Designing a minibinder against TsaE

A phenylalanine in a loop of TsaE, a bacterial protein involved in threonylcarbamoyladenosine modification of tRNA, marks the site studied here. Just beyond that loop runs a β-strand, with a helical leucine nearby. The binder is an 84-residue miniprotein.

Target sequence: MKRVRLKSRSPEETRVLGEALGSFLDRGDVVTVSGELGAGKTCLAQGVALGLGVRDRVTSPTFTIIQEYDGRVPFYHIDLYRLRDAGDLEGLGFEDYIHGDGVVLIEWPGLVEGILPAARLEVEISLPDGENDREILLTPVGPRFEVLLVEFERRAKEIGSLVIACD

Starting binder: PETFEDLMNEMQRVLGDNIQNLRVKYHSSGNINVKFILMGKRYKISWIVDGNKLTIILESKDSRQEFYRIKSIIETLQEIVEAN

All structures and binding effects described here come from computational prediction, and none from laboratory measurement.

In the starting model, the binder's first strand pairs with the target's strand through backbone hydrogen bonds from L22, V24 and Y26. Binder M8, M11 and Q12 in the first helix, along with I19 and L22, gather around target F63. Each variant is built on the baseline, the best design so far, and compared with it. Substitutions always refer to the binder.

1. What happens with R23K+Y26E, both in the first strand? Predicted binding is greatly reduced. In the baseline, binder R23 rests against target I66 and L92, while Y26 lies against target D56, Q67 and Y69 and hydrogen-bonds to Q67. The variant cannot be placed with confidence. Trading an aromatic ring for a negative charge near target D56 is a plausible cause, though the substitutions are not separated.

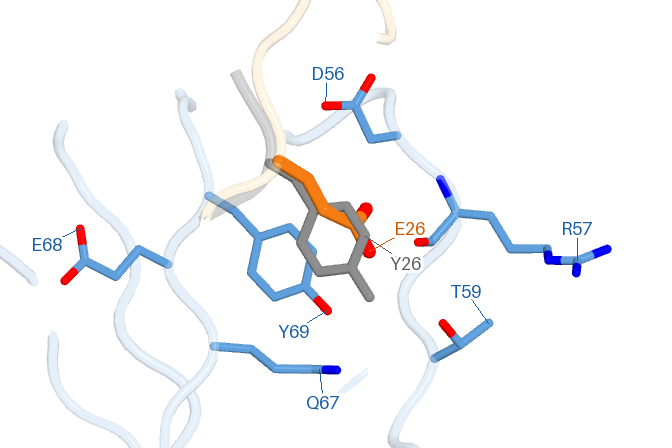
Y26E beside target D56, Q67, E68 and Y69, with the old side chain gray, the new one orange and target residues blue. Throughout, dashed lines are the polar contacts of just the one model drawn; the text counts only contacts that most of the models share.

2. How does Q12Y+I19Y compare? It scores below the baseline. Binder Y12 still meets target F63 but lacks the glutamine's hydrogen bond to target T62, and Y19, in the loop, only grazes F63. Binder L22 also loses F63 and its backbone bond to target I65. The bulky rings may fit poorly in this cluster.

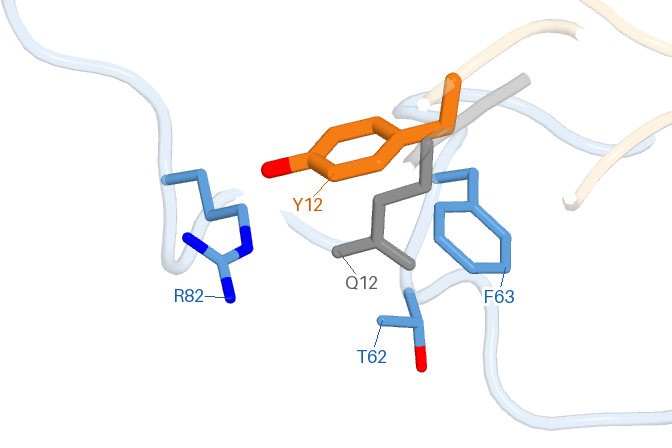
Q12Y with target T62, F63 and R82.

3. What does Y26F+S28N do? Predicted binding is essentially unchanged. Binder F26 keeps the contacts with target Q67 and Y69 and the backbone bond to E68, giving up D56 and the hydrogen bond to Q67. In the following loop, N28 merely brushes target R55 and D70, where serine made a backbone hydrogen bond to D70. The tyrosine hydroxyl appears dispensable.

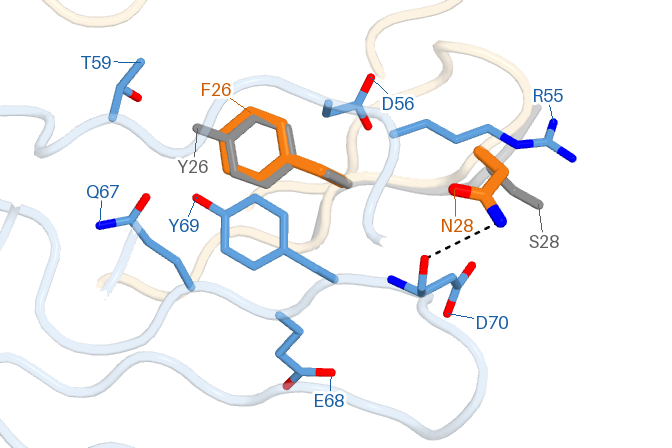
Y26F+S28N with target R55, D56, Q67, Y69 and D70.

4. And R23K+S28V? This variant scores about level with the baseline. Binder K23 retains target I66 and L92 and adds a hydrogen bond to the L92 backbone. V28 leans on target D70 without the earlier hydrogen bond, and binder Y26 loses target Q67. Since lysine is tolerated here, Y26E becomes the likelier culprit in variant 1.

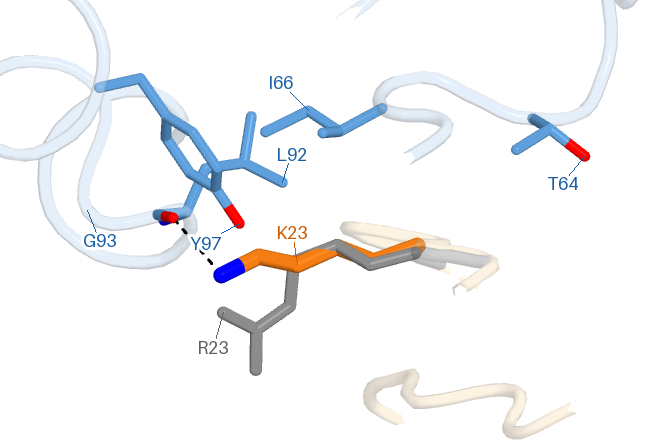
R23K with target I66, L92 and Y97.

5. What is the effect of M8Y+H27G? Predicted binding is reduced. Binder Y8 stays against target F63 and gains hydrogen bonds to T64, including its backbone. Position 27 has only glancing contacts before and after, while binder Y26 loses its hydrogen bond to target Q67. The contacts do not clearly explain the result, although glycine may loosen the end of the strand.

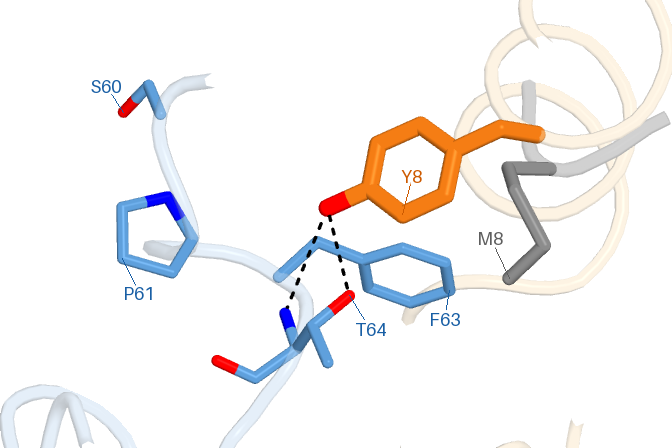
M8Y with target P61, F63 and T64.

6. Does I19V+L22M make a difference? Predicted binding stays about the same. Binder V19 still touches target F63. M22 keeps leucine's contacts with target F63 and T64 and its backbone bond to I65, adding one to I66. Both substitutions preserve hydrophobic character, which probably suits the neighborhood of an aromatic ring.

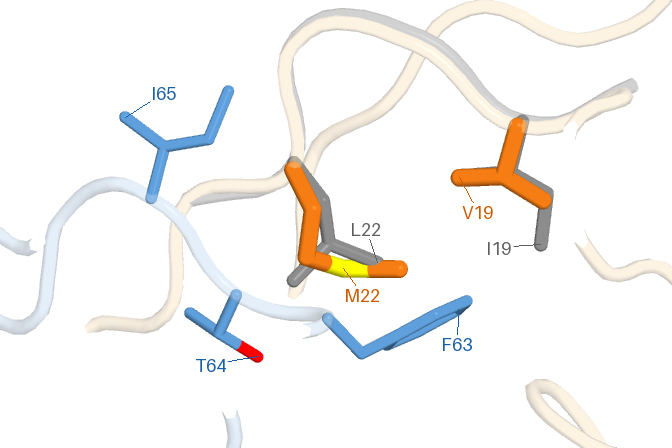
I19V+L22M with target F63, T64 and I65.

7. Where does Q12F+N21L land? It scores below the baseline. Binder F12 touches target F63 but cannot hydrogen-bond to T62. The strand also rearranges: position 21 moves from target L92 to T64, while binder L22 leaves F63 and T64 for L92 and forms a backbone bond to I66. Binder I19 loses F63 too. Poorer coverage of that ring may contribute, but neither substitution can be singled out.

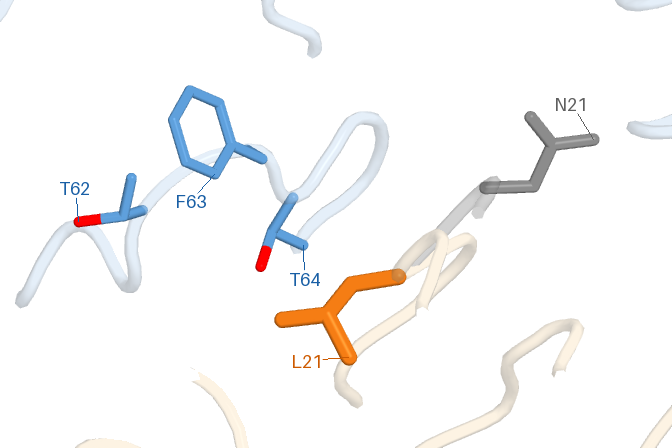
N21L near target T62, F63 and T64, with the old binder laid onto the new pose.

8. What comes of P1M+Q20Y? Predicted binding is effectively unchanged. Neither the binder's N-terminal residue nor position 20, at the start of the first strand, makes steady contact with the target before or after. In this pose, the new side chains seem to have nothing to engage.

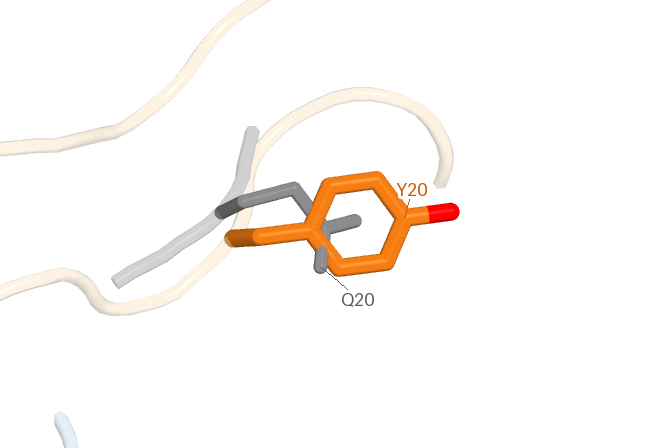
Q20Y, with no target residue close enough to be drawn.

9. How does I19H+L22A fare? Predicted binding is reduced. Binder H19 still meets target F63, A22 keeps F63, T64 and the backbone bond to I65, and binder L15 joins in at F63. The partners thus barely change, but a polar histidine and a small alanine probably bury the target's ring less effectively than isoleucine and leucine.

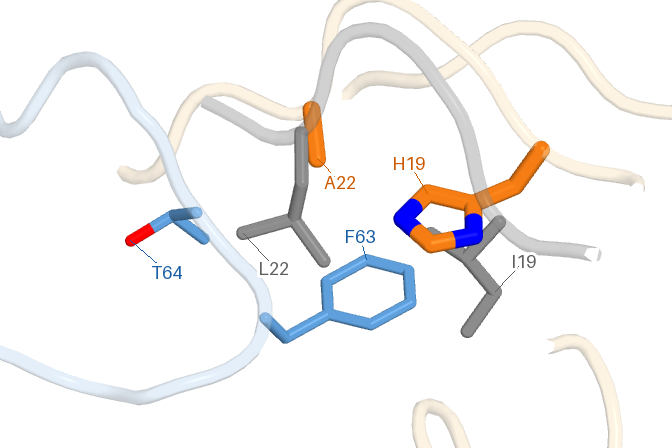
I19H+L22A with target F63 and T64.

10. What about the adjacent pair K25P+Y26E? It scores far below the baseline. Binder K25 originally lies against target E68, next to the aromatic contacts of Y26, and the variant has no reliable placement. Proline lacks a backbone NH and tends to distort strands, while glutamate again removes the ring. Either could be enough.

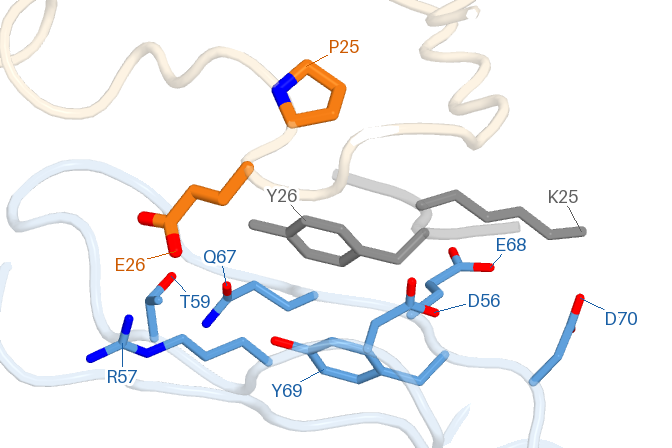
K25P+Y26E near target D56, Q67, E68 and Y69, with the variant laid onto the earlier design's pose.

11. What follows from M11V+Y26L? Predicted binding is sharply reduced, and the model finds no convincing arrangement for the complex. Valine shortens a binder helix side chain that reached target F63. Leucine keeps position 26 hydrophobic but lacks the flat ring that lay against target Q67 and Y69. Hydrophobicity alone may be insufficient there, though M11V could share the blame.

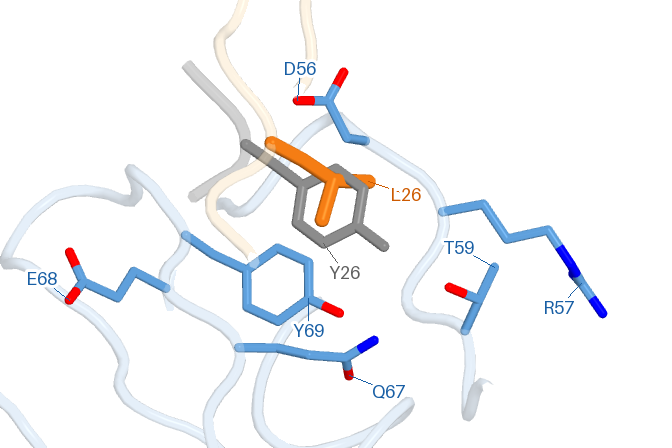
Y26L with target D56, Q67, E68 and Y69.

12. How does I19L+L22N perform? It scores below the baseline. Binder L19 no longer holds steady contact with target F63. N22 hydrogen-bonds to target T64 and the F63 backbone, but gives up leucine's packing against F63 and its backbone bond to I65. Binder Y26 also loses its hydrogen bond to target Q67. The new polar bonds apparently do not repay these losses.

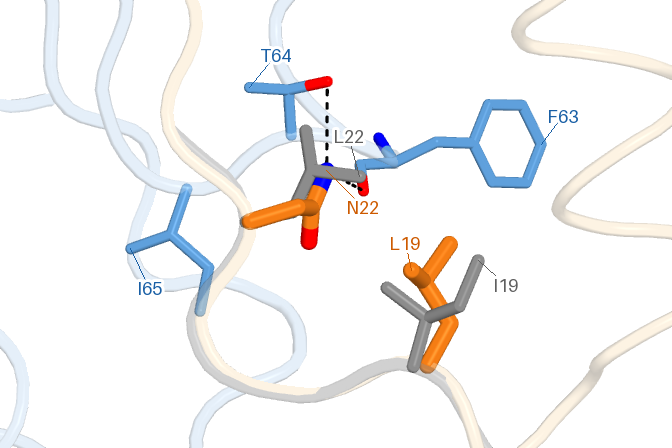
I19L+L22N with target F63, T64 and I65.

13. What does L22E+Y26L give? Predicted binding is greatly reduced, leaving no trustworthy model of the interface. Glutamate puts a charge where binder L22 covered target F63 and T64, and burying a charge is usually costly. Position 26 again loses its ring, so both ends of the paired strand may suffer.

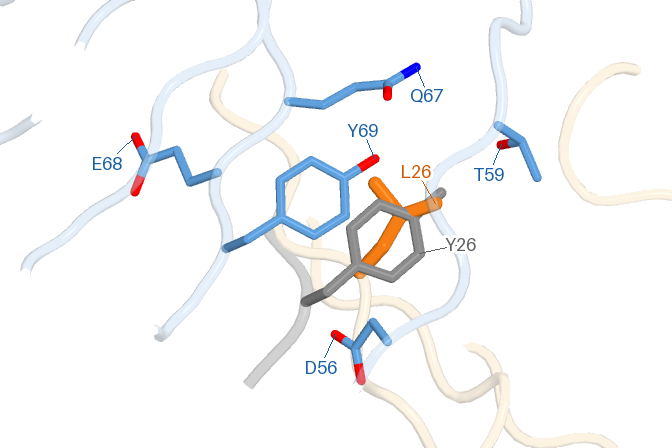
Y26L with target D56, T59, Q67 and Y69.

14. What happens with Q12R+N21V? Predicted binding is improved, and this variant becomes the baseline. Binder R12 keeps target F63 without the hydrogen bond to T62. V21 leaves target L92 and takes over the former role of binder L22, touching F63 and T64 and bonding to the I65 backbone. L22 now pairs with target I66 and rests on L92, and binder R23 hydrogen-bonds to the L92 backbone. Variant 7 shifts similarly yet scores lower, so the shift alone is not enough. Valine's preference for strands may help, as may arginine at 12.

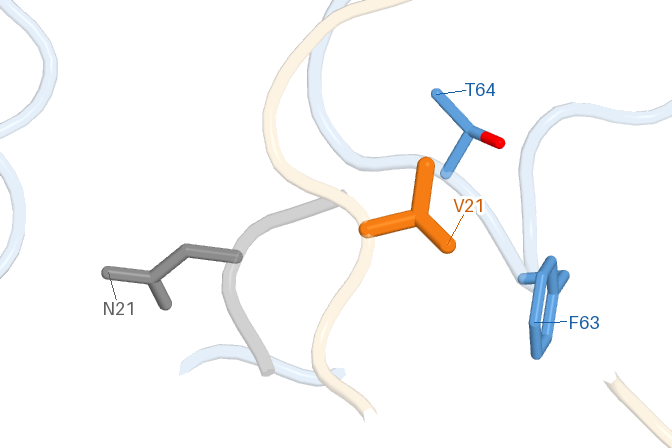
N21V near target F63 and T64, with the old binder laid onto the new pose.

15. On this baseline, what does Q20Y+Y26F do? It scores above the baseline and is carried forward. Binder Q20 only skimmed target I65 and L83, whereas Y20 nestles against I65, R84 and D88 and hydrogen-bonds to D88 and the R84 backbone. Binder D17 and I19 gain backbone hydrogen bonds to target R84. F26 keeps target Q67, Y69 and the E68 backbone bond, losing D56 and the hydrogen bond to Q67. Both substitutions appeared earlier in neutral pairs. The new contacts point to Y20, which the rearranged strand has probably brought within reach of the target.

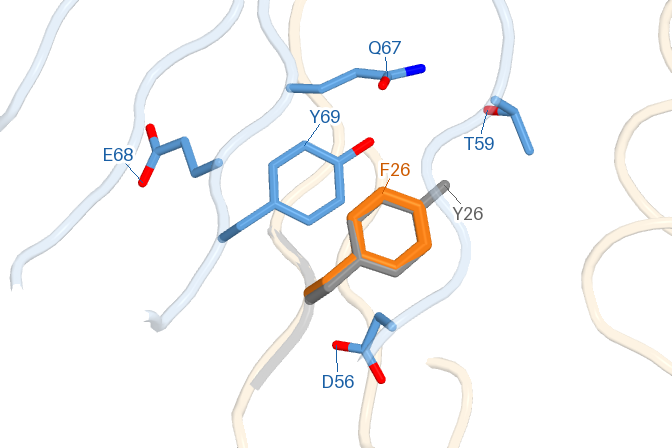
Y26F with target D56, Q67, E68 and Y69.

16. What is the effect of R23I+S72D? Predicted binding is improved, and both substitutions enter the baseline. Binder R23 had a salt bridge to target E68 and hydrogen bonds to Y97 and the L92 backbone. I23 gives these up and sits against target I66, E68 and L92. A branched, strand-favoring hydrophobic residue plausibly suits I66 and L92 better than a flexible charged one. Binder position 72, in the second helix, has no steady target contact either way, but an indirect contribution remains possible.

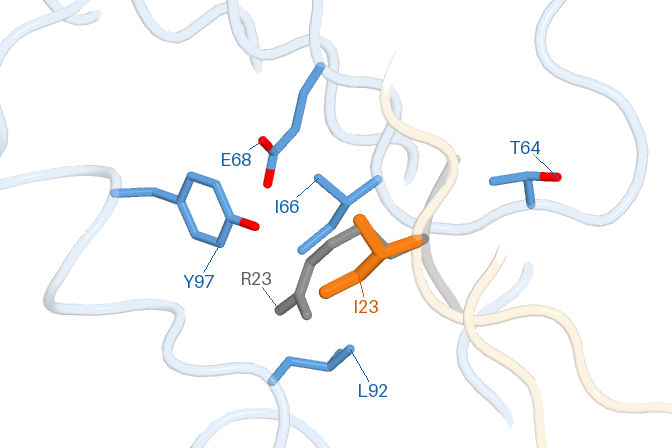
R23I with target I66, E68, L92 and Y97.

17. How does L22M+F26L compare? It scores far below the baseline and is not kept. Binder M22 retains target L92 and the backbone bond to I66, adding one to I65. L26 keeps target Y69 and the E68 backbone bond but loses phenylalanine's contacts with R57 and Q67. Methionine was tolerated in variant 6, albeit in the earlier arrangement, so the missing ring is the likelier cause.

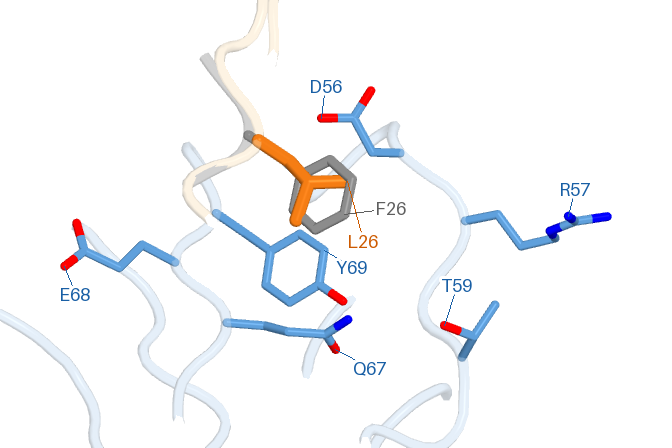
F26L with target R57, Q67, E68 and Y69.

The best design is variant 16, which carries Q12R+Q20Y+N21V+R23I+Y26F+S72D. Its predicted binding is greatly improved over the start, and its interface is modelled with confidence.

Final binder: PETFEDLMNEMRRVLGDNIYVLIVKFHSSGNINVKFILMGKRYKISWIVDGNKLTIILESKDSRQEFYRIKDIIETLQEIVEAN

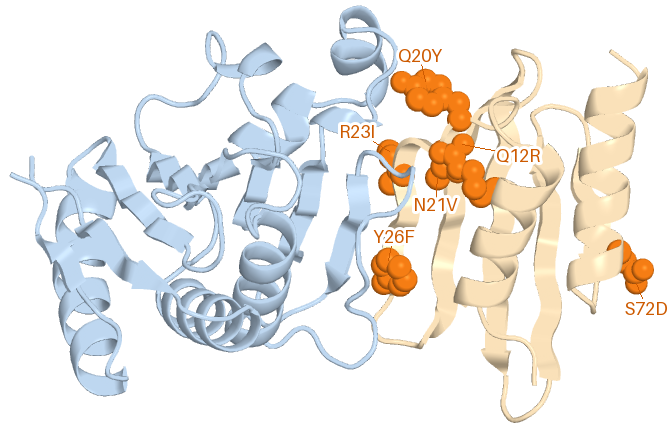
The final complex, with the target pale blue, the binder pale orange and side chains that differ from the start as orange spheres.

For this target, the predictions favor a binder strand whose positions 22, 24 and 26 pair with the backbone of target I66 and E68. Position 26 wants an aromatic ring, tyrosine or phenylalanine, against target Q67 and Y69. Every variant with leucine or glutamate there scores far below its baseline, though each also carries another substitution.

Target F63 is best served by nonpolar packing, supplied in the final design by binder M8, V21 and, presumably, the aliphatic stem of R12. Binder L22 and I23 give hydrophobic cover to target L92, with I23 also meeting I66. Once the strand brings it within reach, tyrosine at binder position 20 offers both a ring and a hydroxyl to the patch around target I65, R84 and D88.

The predictions argue against aromatic residues at binder position 12, small or polar ones at 22, and proline or glycine in the paired strand, all judged from paired substitutions. They also give little reason to trade close nonpolar packing for extra side-chain hydrogen bonds.